# Fitting a minibinder to an acidic loop and a hydrophobic patch

How does a small helical protein grip a surface that is charged in one place and greasy right next door? The target, an SH3 domain-containing protein from Roseibium, presents an acidic loop with a tryptophan in its middle, beside strands rich in hydrophobic side chains. A partner has to satisfy both kinds of chemistry at once. Every structure and effect described here is predicted, and none is measured.

Target sequence: MIWSFSKRFGVGIGMAAIAALPLHAQLLTVPVMEHATEDWDTCGQGQVYGLKSDGDGFLAVRTGPGSQFDKIDEVYNNDKVFLFDQHGDWFGVLYGVQEIDCGPINGSKPAVRPGAKAGWVHRDWVRVIAG

Starting minibinder, 73 residues: QPEEFRRYRRLFEKIVEETYRELEEAGLAKNIIFVRVFLREYLEEYGIEDEEMVEYLFQLYKRLYKEREKKKQ

Structure prediction before any mutation:
Amino acid sequence: MIWSFSKRFGVGIGMAAIAALPLHAQLLTVPVMEHATEDWDTCGQGQVYGLKSDGDGFLAVRTGPGSQFDKIDEVYNNDKVFLFDQHGDWFGVLYGVQEIDCGPINGSKPAVRPGAKAGWVHRDWVRVIAG
Amino acid sequence: QPEEFRRYRRLFEKIVEETYRELEEAGLAKNIIFVRVFLREYLEEYGIEDEEMVEYLFQLYKRLYKEREKKKQ
Repeated sequence: MIWSFSKRFGVGIGMAAIAALPLHAQLLTVPVMEHATEDWDTCGQGQVYGLKSDGDGFLAVRTGPGSQFDKIDEVYNNDKVFLFDQHGDWFGVLYGVQEIDCGPINGSKPAVRPGAKAGWVHRDWVRVIAG
Repeated sequence: QPEEFRRYRRLFEKIVEETYRELEEAGLAKNIIFVRVFLREYLEEYGIEDEEMVEYLFQLYKRLYKEREKKKQ
């Protein structure tokens, strides 16, 4: 059935067939790094907090640690973010998942986890979740 | 050690010890990012915004951490 075939291709082919996924492989200008120190945990859980309900209601996710970097996504109050990096007033985070493995790792490298997105958010709207 | 860091030695020891105490109470004393976040915030309370100093304090913290965990044994 052409409709069923289009549906399947919409999921699989629309991404793979053409110009090589220029799409959603947008790279960060400044990578979010996962830092290695012995057997120490490499990340910590944060939560987006303090965004006004009658305002924009989102926290911009950017390609680098500063307001001069392009916005690539939005996160919202109560969203989980996993802190891997920090530069100035910006946390480098992984997000879009409910759980994440915080190492340890054997050498510092860009933070990558299955299903997670990466980006930079301003620390003023992120609170640390202690265990 | 750089000469400017010697003036701050007592302050650095205080910051590292307090960071350890707070994070140890929360079970986070062996968490790289939270240790660095707390060290940076403490330095900022004293008007210091210097990433080299944060890194220096992180090395001091690692030594203190090993010392304190050894005493627990």

At the outset, binder Lys30 and Ile32 form backbone hydrogen bonds with target Asp41 in the acidic loop. The binder's second helix lays Ile33, Phe34 and Val37 on the strands, while its third helix gathers around target Trp40. Each design below is compared with the parent sequence, meaning the best one so far. All mutations are in the binder.

## Val37→Tyr

Q: What happens when Val37 in the second helix becomes tyrosine?

A: Predicted binding is sharply reduced, and valine stays. Both side chains rest against target Phe91. With tyrosine, binder Ile33 loses touch with target Phe84, while binder Glu41 gains a salt bridge to target Arg123. The large ring may shift the helix on the hydrophobic patch, at a cost the new charge pair cannot repay.

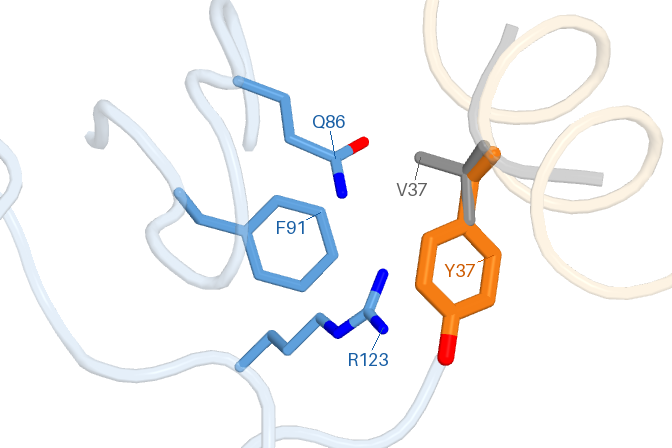
Val37→Tyr, with the old side chain in gray, the new one in orange, and target Gln86, Phe91 and Arg123 in blue. Dashes in these pictures mark polar contacts in a single prediction; a bond that most other predictions lack is treated as absent in the text.

## Ile33→Asn

Q: How does a polar asparagine fare at position 33 of the same helix?

A: Computed binding goes down steeply, so the mutation is dropped. Isoleucine nestles among target Cys43, Leu83, Phe84 and Asp85. The asparagine design has no reliably predicted placement, so its contacts cannot be read. Most likely, an amide is a poor substitute for hydrocarbon on this largely nonpolar surface.

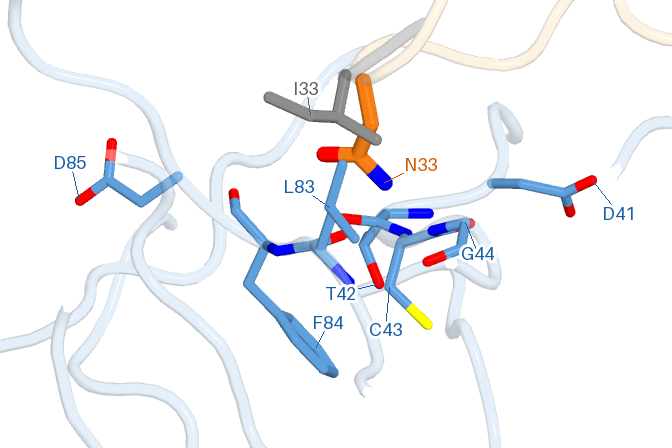
Ile33→Asn laid onto the parent's pose, with target Cys43, Leu83, Phe84 and Asp85 among the residues drawn.

## Ala29→Met

Q: What does methionine do at position 29, in the loop before the second helix?

A: Predicted binding is essentially unchanged, and alanine remains. Alanine only grazes target Trp40, and methionine does the same despite its longer reach.

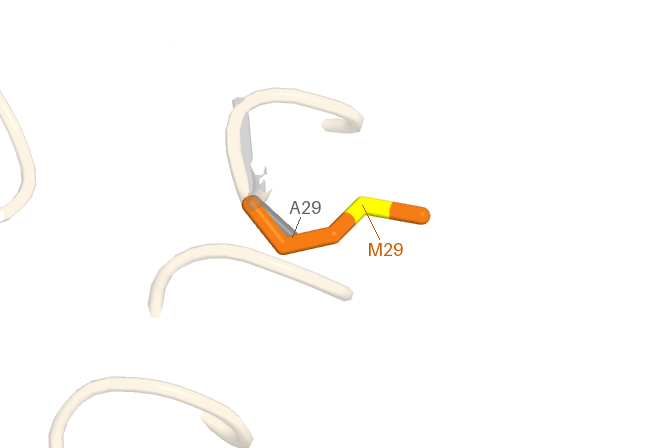
Ala29→Met, with no target residue near enough to draw.

## Ile32→Val

Q: What follows from trimming Ile32, at the start of the second helix, to valine?

A: Computed binding holds about level, so the parent sequence stands. Isoleucine touches target His35, Ala36, Thr37, Trp40, Asp41 and Thr42. Valine keeps the packing against Thr37 and Trp40, along with the backbone hydrogen bond to Asp41. The other contacts apparently bring little net benefit.

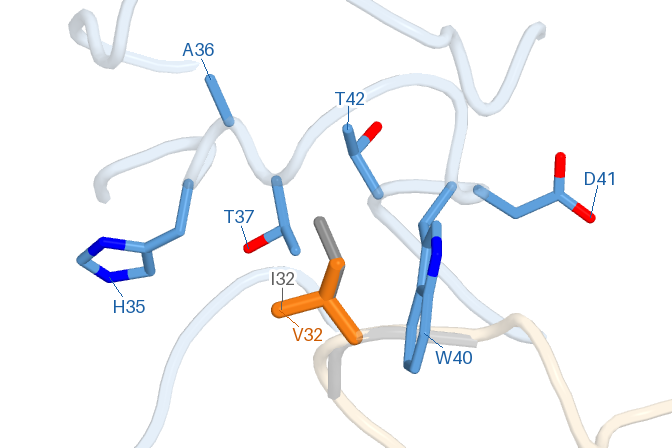
Ile32→Val beside target His35, Ala36, Thr37, Trp40, Asp41 and Thr42.

## Lys30→Met

Q: How does the complex respond when loop residue Lys30 becomes methionine?

A: The mutation is predicted to destabilize the complex greatly and is not kept. Lysine forms a salt bridge with target Asp39, lies against Trp40 and bonds through its backbone to Asp41. Methionine has a similar shape but no charge, which suggests that the salt bridge matters, although this design's pose is too uncertain to show which contacts survive.

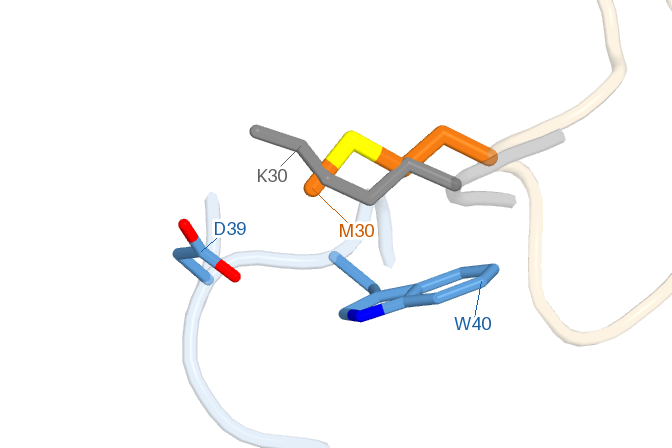
Lys30→Met with target Asp39 and Trp40.

## Val37→Ile

Q: What about isoleucine in place of Val37?

A: Predicted binding is improved, and this design becomes the parent sequence. Isoleucine meets target Phe91 just as valine does, while binder Arg40 gives up its hydrogen bond to target Gln86. One extra carbon plausibly fills the space more snugly, without the bulk that tyrosine brings.

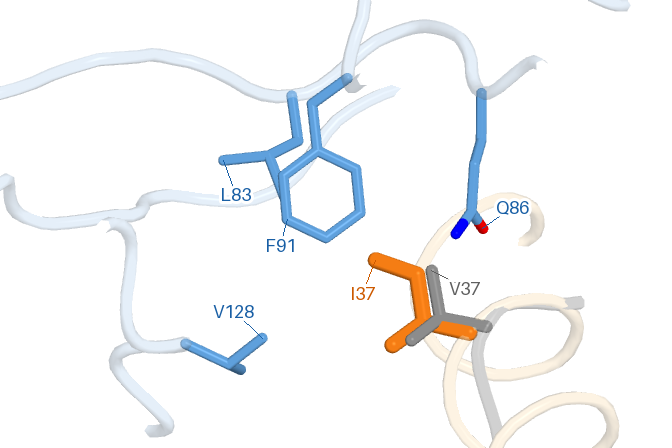
Val37→Ile among target Leu83, Gln86, Phe91 and Val128.

## Ala29→Val

Q: Does a branched valine at position 29 alter the picture?

A: Computed binding stays much the same, and the mutation is left behind. Like alanine, valine merely brushes target Trp40. The hydrogen bond from binder Arg40 to target Gln86 reappears with no evident benefit.

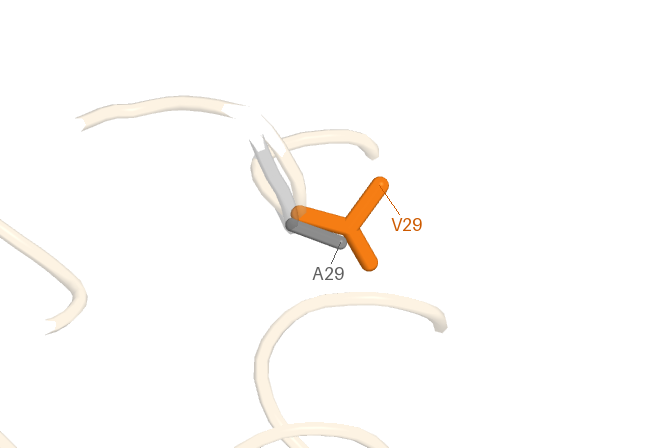
Ala29→Val, with no target residue within drawing range.

## Ile33→Leu

Q: What is the effect of exchanging Ile33 for its isomer, leucine?

A: Predicted binding is reduced, so isoleucine stays. Leucine still reaches target Leu83, Phe84 and Asp85 but misses Cys43, and binder Phe34 loses contact with target Gly44. Farther along, binder Ile37 and Arg40 gain contacts with target Gln86, and the salt bridge to target Arg123 passes from binder Glu44 to Glu41. The helix seems to settle differently, suggesting that shape matters here as well as hydrophobicity.

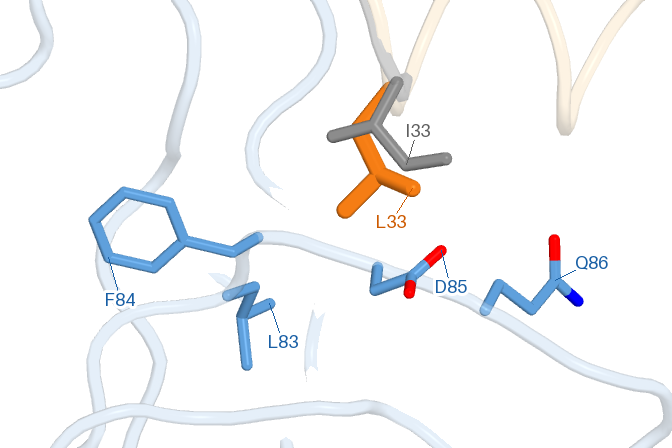
Ile33→Leu with the old binder laid onto the new pose, beside target Leu83, Phe84, Asp85 and Gln86.

## Ala29→Trp

Q: What happens with tryptophan, the largest side chain, at position 29?

A: There is no appreciable change in predicted binding, and the parent sequence is retained. Even this ring only skims target Trp40. The salt bridge from binder Lys30 to target Asp39 is absent from this model, a caution against reading too much into any single contact.

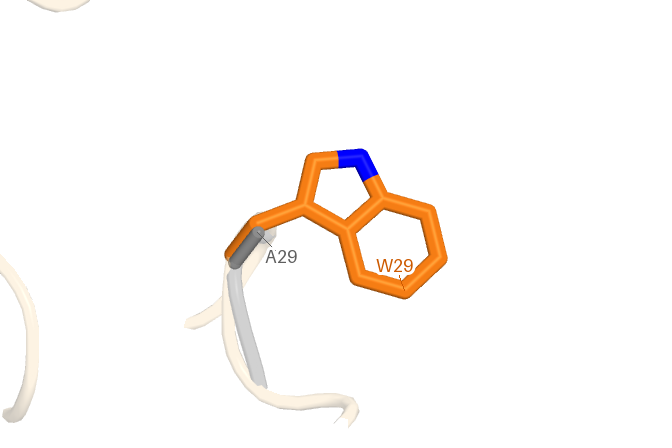
Ala29→Trp, with no target residue close enough to appear.

## Lys30→Trp

Q: How does tryptophan fare one position along, replacing Lys30?

A: Computed binding goes far down, and lysine is kept. Tryptophan preserves the contact with target Trp40 and the backbone bond to Asp41, but loses both the packing and the salt bridge with Asp39. Binder Arg40 regains its hydrogen bond to target Gln86. A neutral ring apparently cannot stand in for a flexible, positive side chain beside this acidic loop.

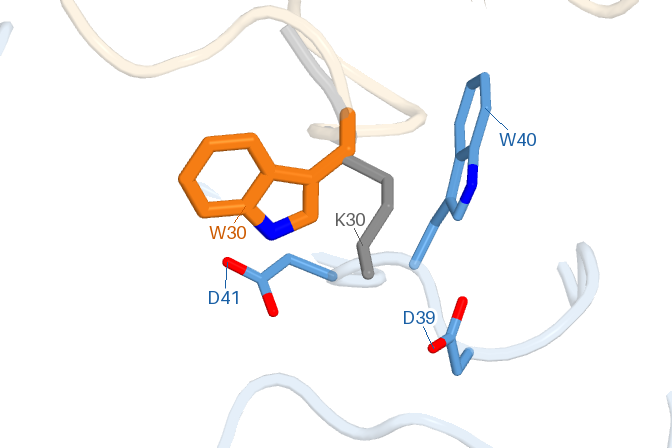
Lys30→Trp next to target Asp39, Trp40 and Asp41.

## Lys30→Glu

Q: What does reversing the charge of Lys30 with glutamate do?

A: Predicted binding is greatly reduced, and the design is set aside. The contacts with target Trp40 and Asp41 persist, and binder Arg40 again bonds to target Gln86, but a negative charge now sits near target Asp39. Repulsion may contribute. Since neutral replacements also fare badly, the missing positive charge is the simplest shared explanation.

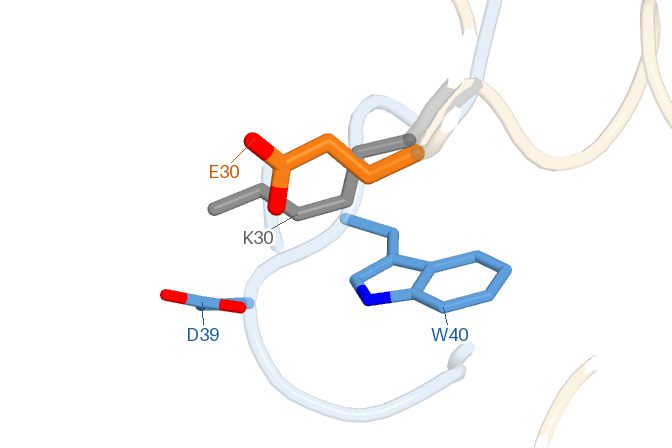
Lys30→Glu alongside target Asp39 and Trp40.

## Ile32→Ala

Q: What comes of cutting Ile32 back to alanine?

A: This mutation is predicted to stabilize the complex, and it joins Ile37 in the parent sequence. Of isoleucine's broad footprint, alanine retains just the contact with target Thr37 and the backbone bond to Asp41. Elsewhere, binder Lys62 gains a salt bridge to target Glu38, and binder Arg40 bonds to target Gln86.

Alanine favors helices more than isoleucine or valine, both of which branch close to the backbone, and its small size may let the target loop settle more comfortably. Either idea would explain why valine brings no similar gain.

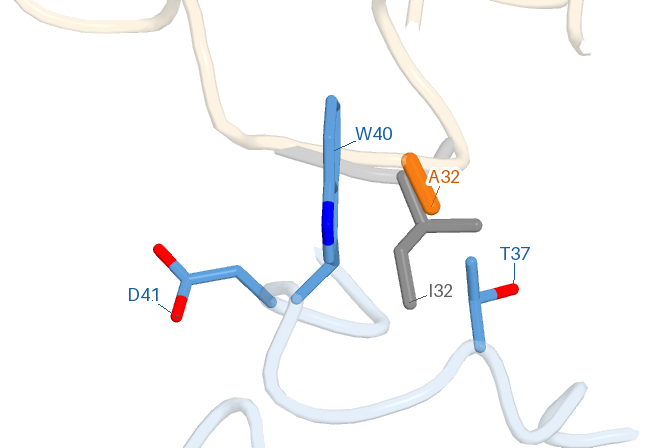
Ile32→Ala with the old binder laid onto the new pose, near target Thr37, Trp40 and Asp41.

## Ala29→Ser

Q: How does a small polar serine behave at position 29?

A: Predicted binding is about the same, so alanine carries on. Serine has the same glancing contact with target Trp40, and binder Phe34 loses touch with target Gln45 at no clear cost. Position 29 appears indifferent to all the side chains tried.

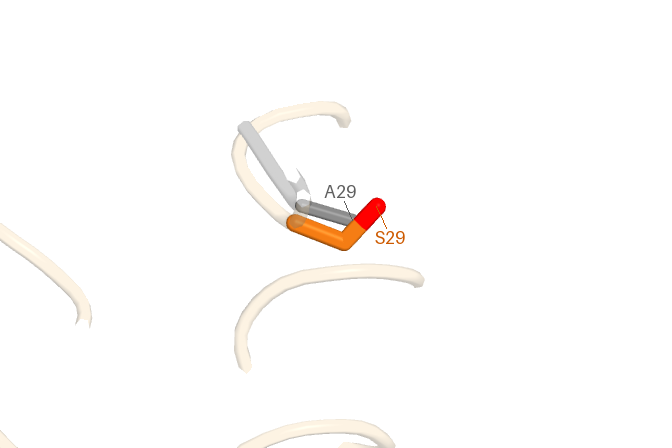
Ala29→Ser, with no target residue close enough to show.

## Arg40→Trp

Q: What happens when Arg40 in the binder's second helix becomes tryptophan?

A: Computed binding is effectively unchanged, and arginine stays. Arginine touches and hydrogen-bonds to target Gln86, whereas the ring spreads across target Gln86, Gly88 and Arg123. Binder Ala32, Arg36 and Ile37 gain contacts, but binder Glu44 and Lys62 lose their salt bridges and Phe34 parts from target Gln45. The gains and losses may simply cancel.

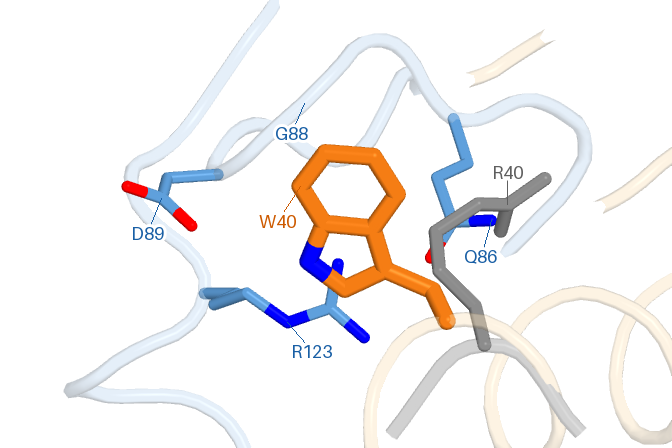
Arg40→Trp with target Gln86, Gly88, Asp89 and Arg123.

## Ala26→Ile

Q: What does isoleucine do in place of Ala26, in the first helix?

A: Computed binding goes down, and the mutation is discarded. Alanine scarcely reaches target Ala130, while isoleucine rests against it. However, binder Ile33 loses its contact with target Leu83. Added bulk at the edge may disturb more valuable packing at the center.

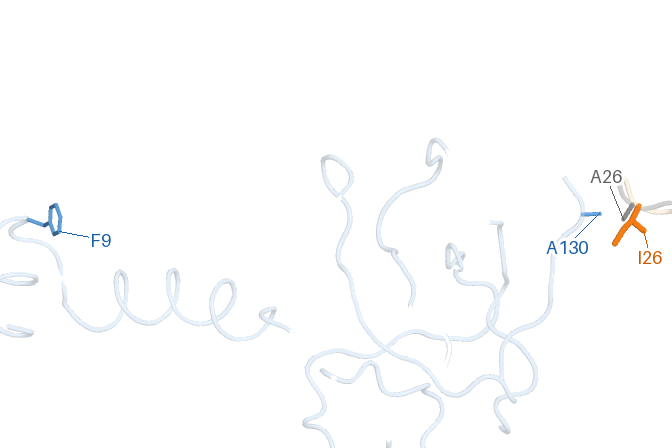
Ala26→Ile near target Phe9 and Ala130.

## Leu23→Tyr

Q: How does tyrosine fare at Leu23, also in the first helix?

A: It is predicted to destabilize the complex, so leucine remains. Neither residue makes a lasting contact with the target, so direct contacts do not explain the result. Binder Ile33 again separates from target Leu83, perhaps through a change in how the binder's own helices fit together.

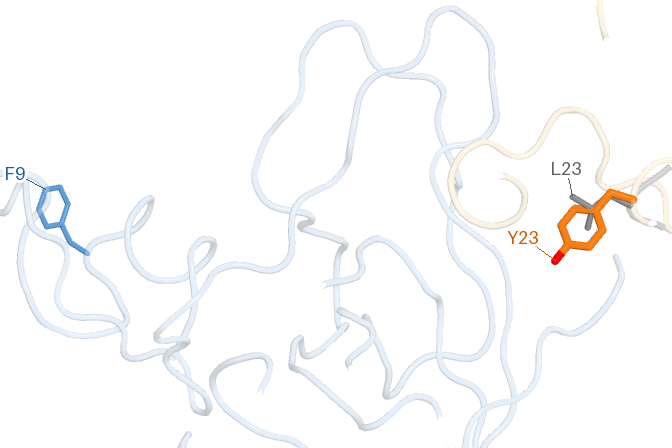
Leu23→Tyr with target Phe9.

## The resulting design: Val37→Ile and Ile32→Ala

The best design overall carries Val37→Ile and Ile32→Ala. Its predicted binding is greatly improved over the start, and its interface is modelled with confidence.

Final sequence: QPEEFRRYRRLFEKIVEETYRELEEAGLAKNAIFVRIFLREYLEEYGIEDEEMVEYLFQLYKRLYKEREKKKQ

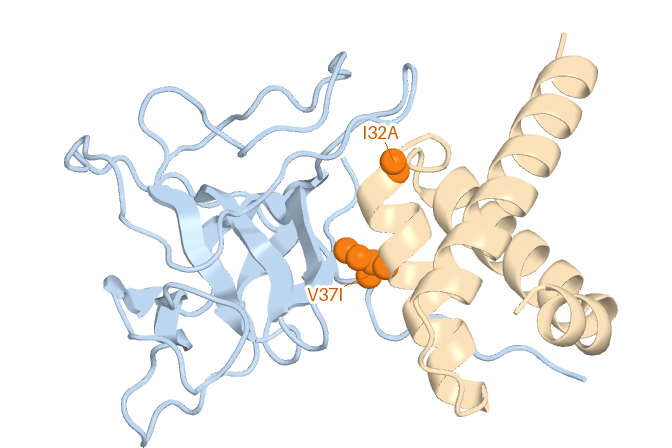
The whole final complex, with the target in pale blue, the binder in pale orange, and the Ala32 and Ile37 side chains as orange spheres.

## What this target wants from a binder

At the acidic loop, the predictions favor a positive lysine at binder position 30, facing target Asp39, and a small alanine at position 32. Both make backbone hydrogen bonds to target Asp41, while binder Asn31 bonds to the backbone of target Cys43. Binder Phe58, Tyr61, Lys62 and Tyr65 surround target Trp40, although no mutation tests their contribution.

On the strands, the predictions favor branched hydrophobic side chains of closely matched size: isoleucine at binder position 33 against target Cys43, Leu83 and Phe84, and isoleucine at 37 against target Phe91. The untested binder Phe34 completes this patch. Binder position 29 tolerates varied chemistry, and position 40 accepts arginine or tryptophan.

The computed results argue against removing or reversing the charge at 30, placing asparagine or even leucine at 33, putting a ring as large as tyrosine at 37, and adding bulk at 23 or 26. On this surface, predicted binding seems to depend more on how well a side chain fits than on how much of the target it touches.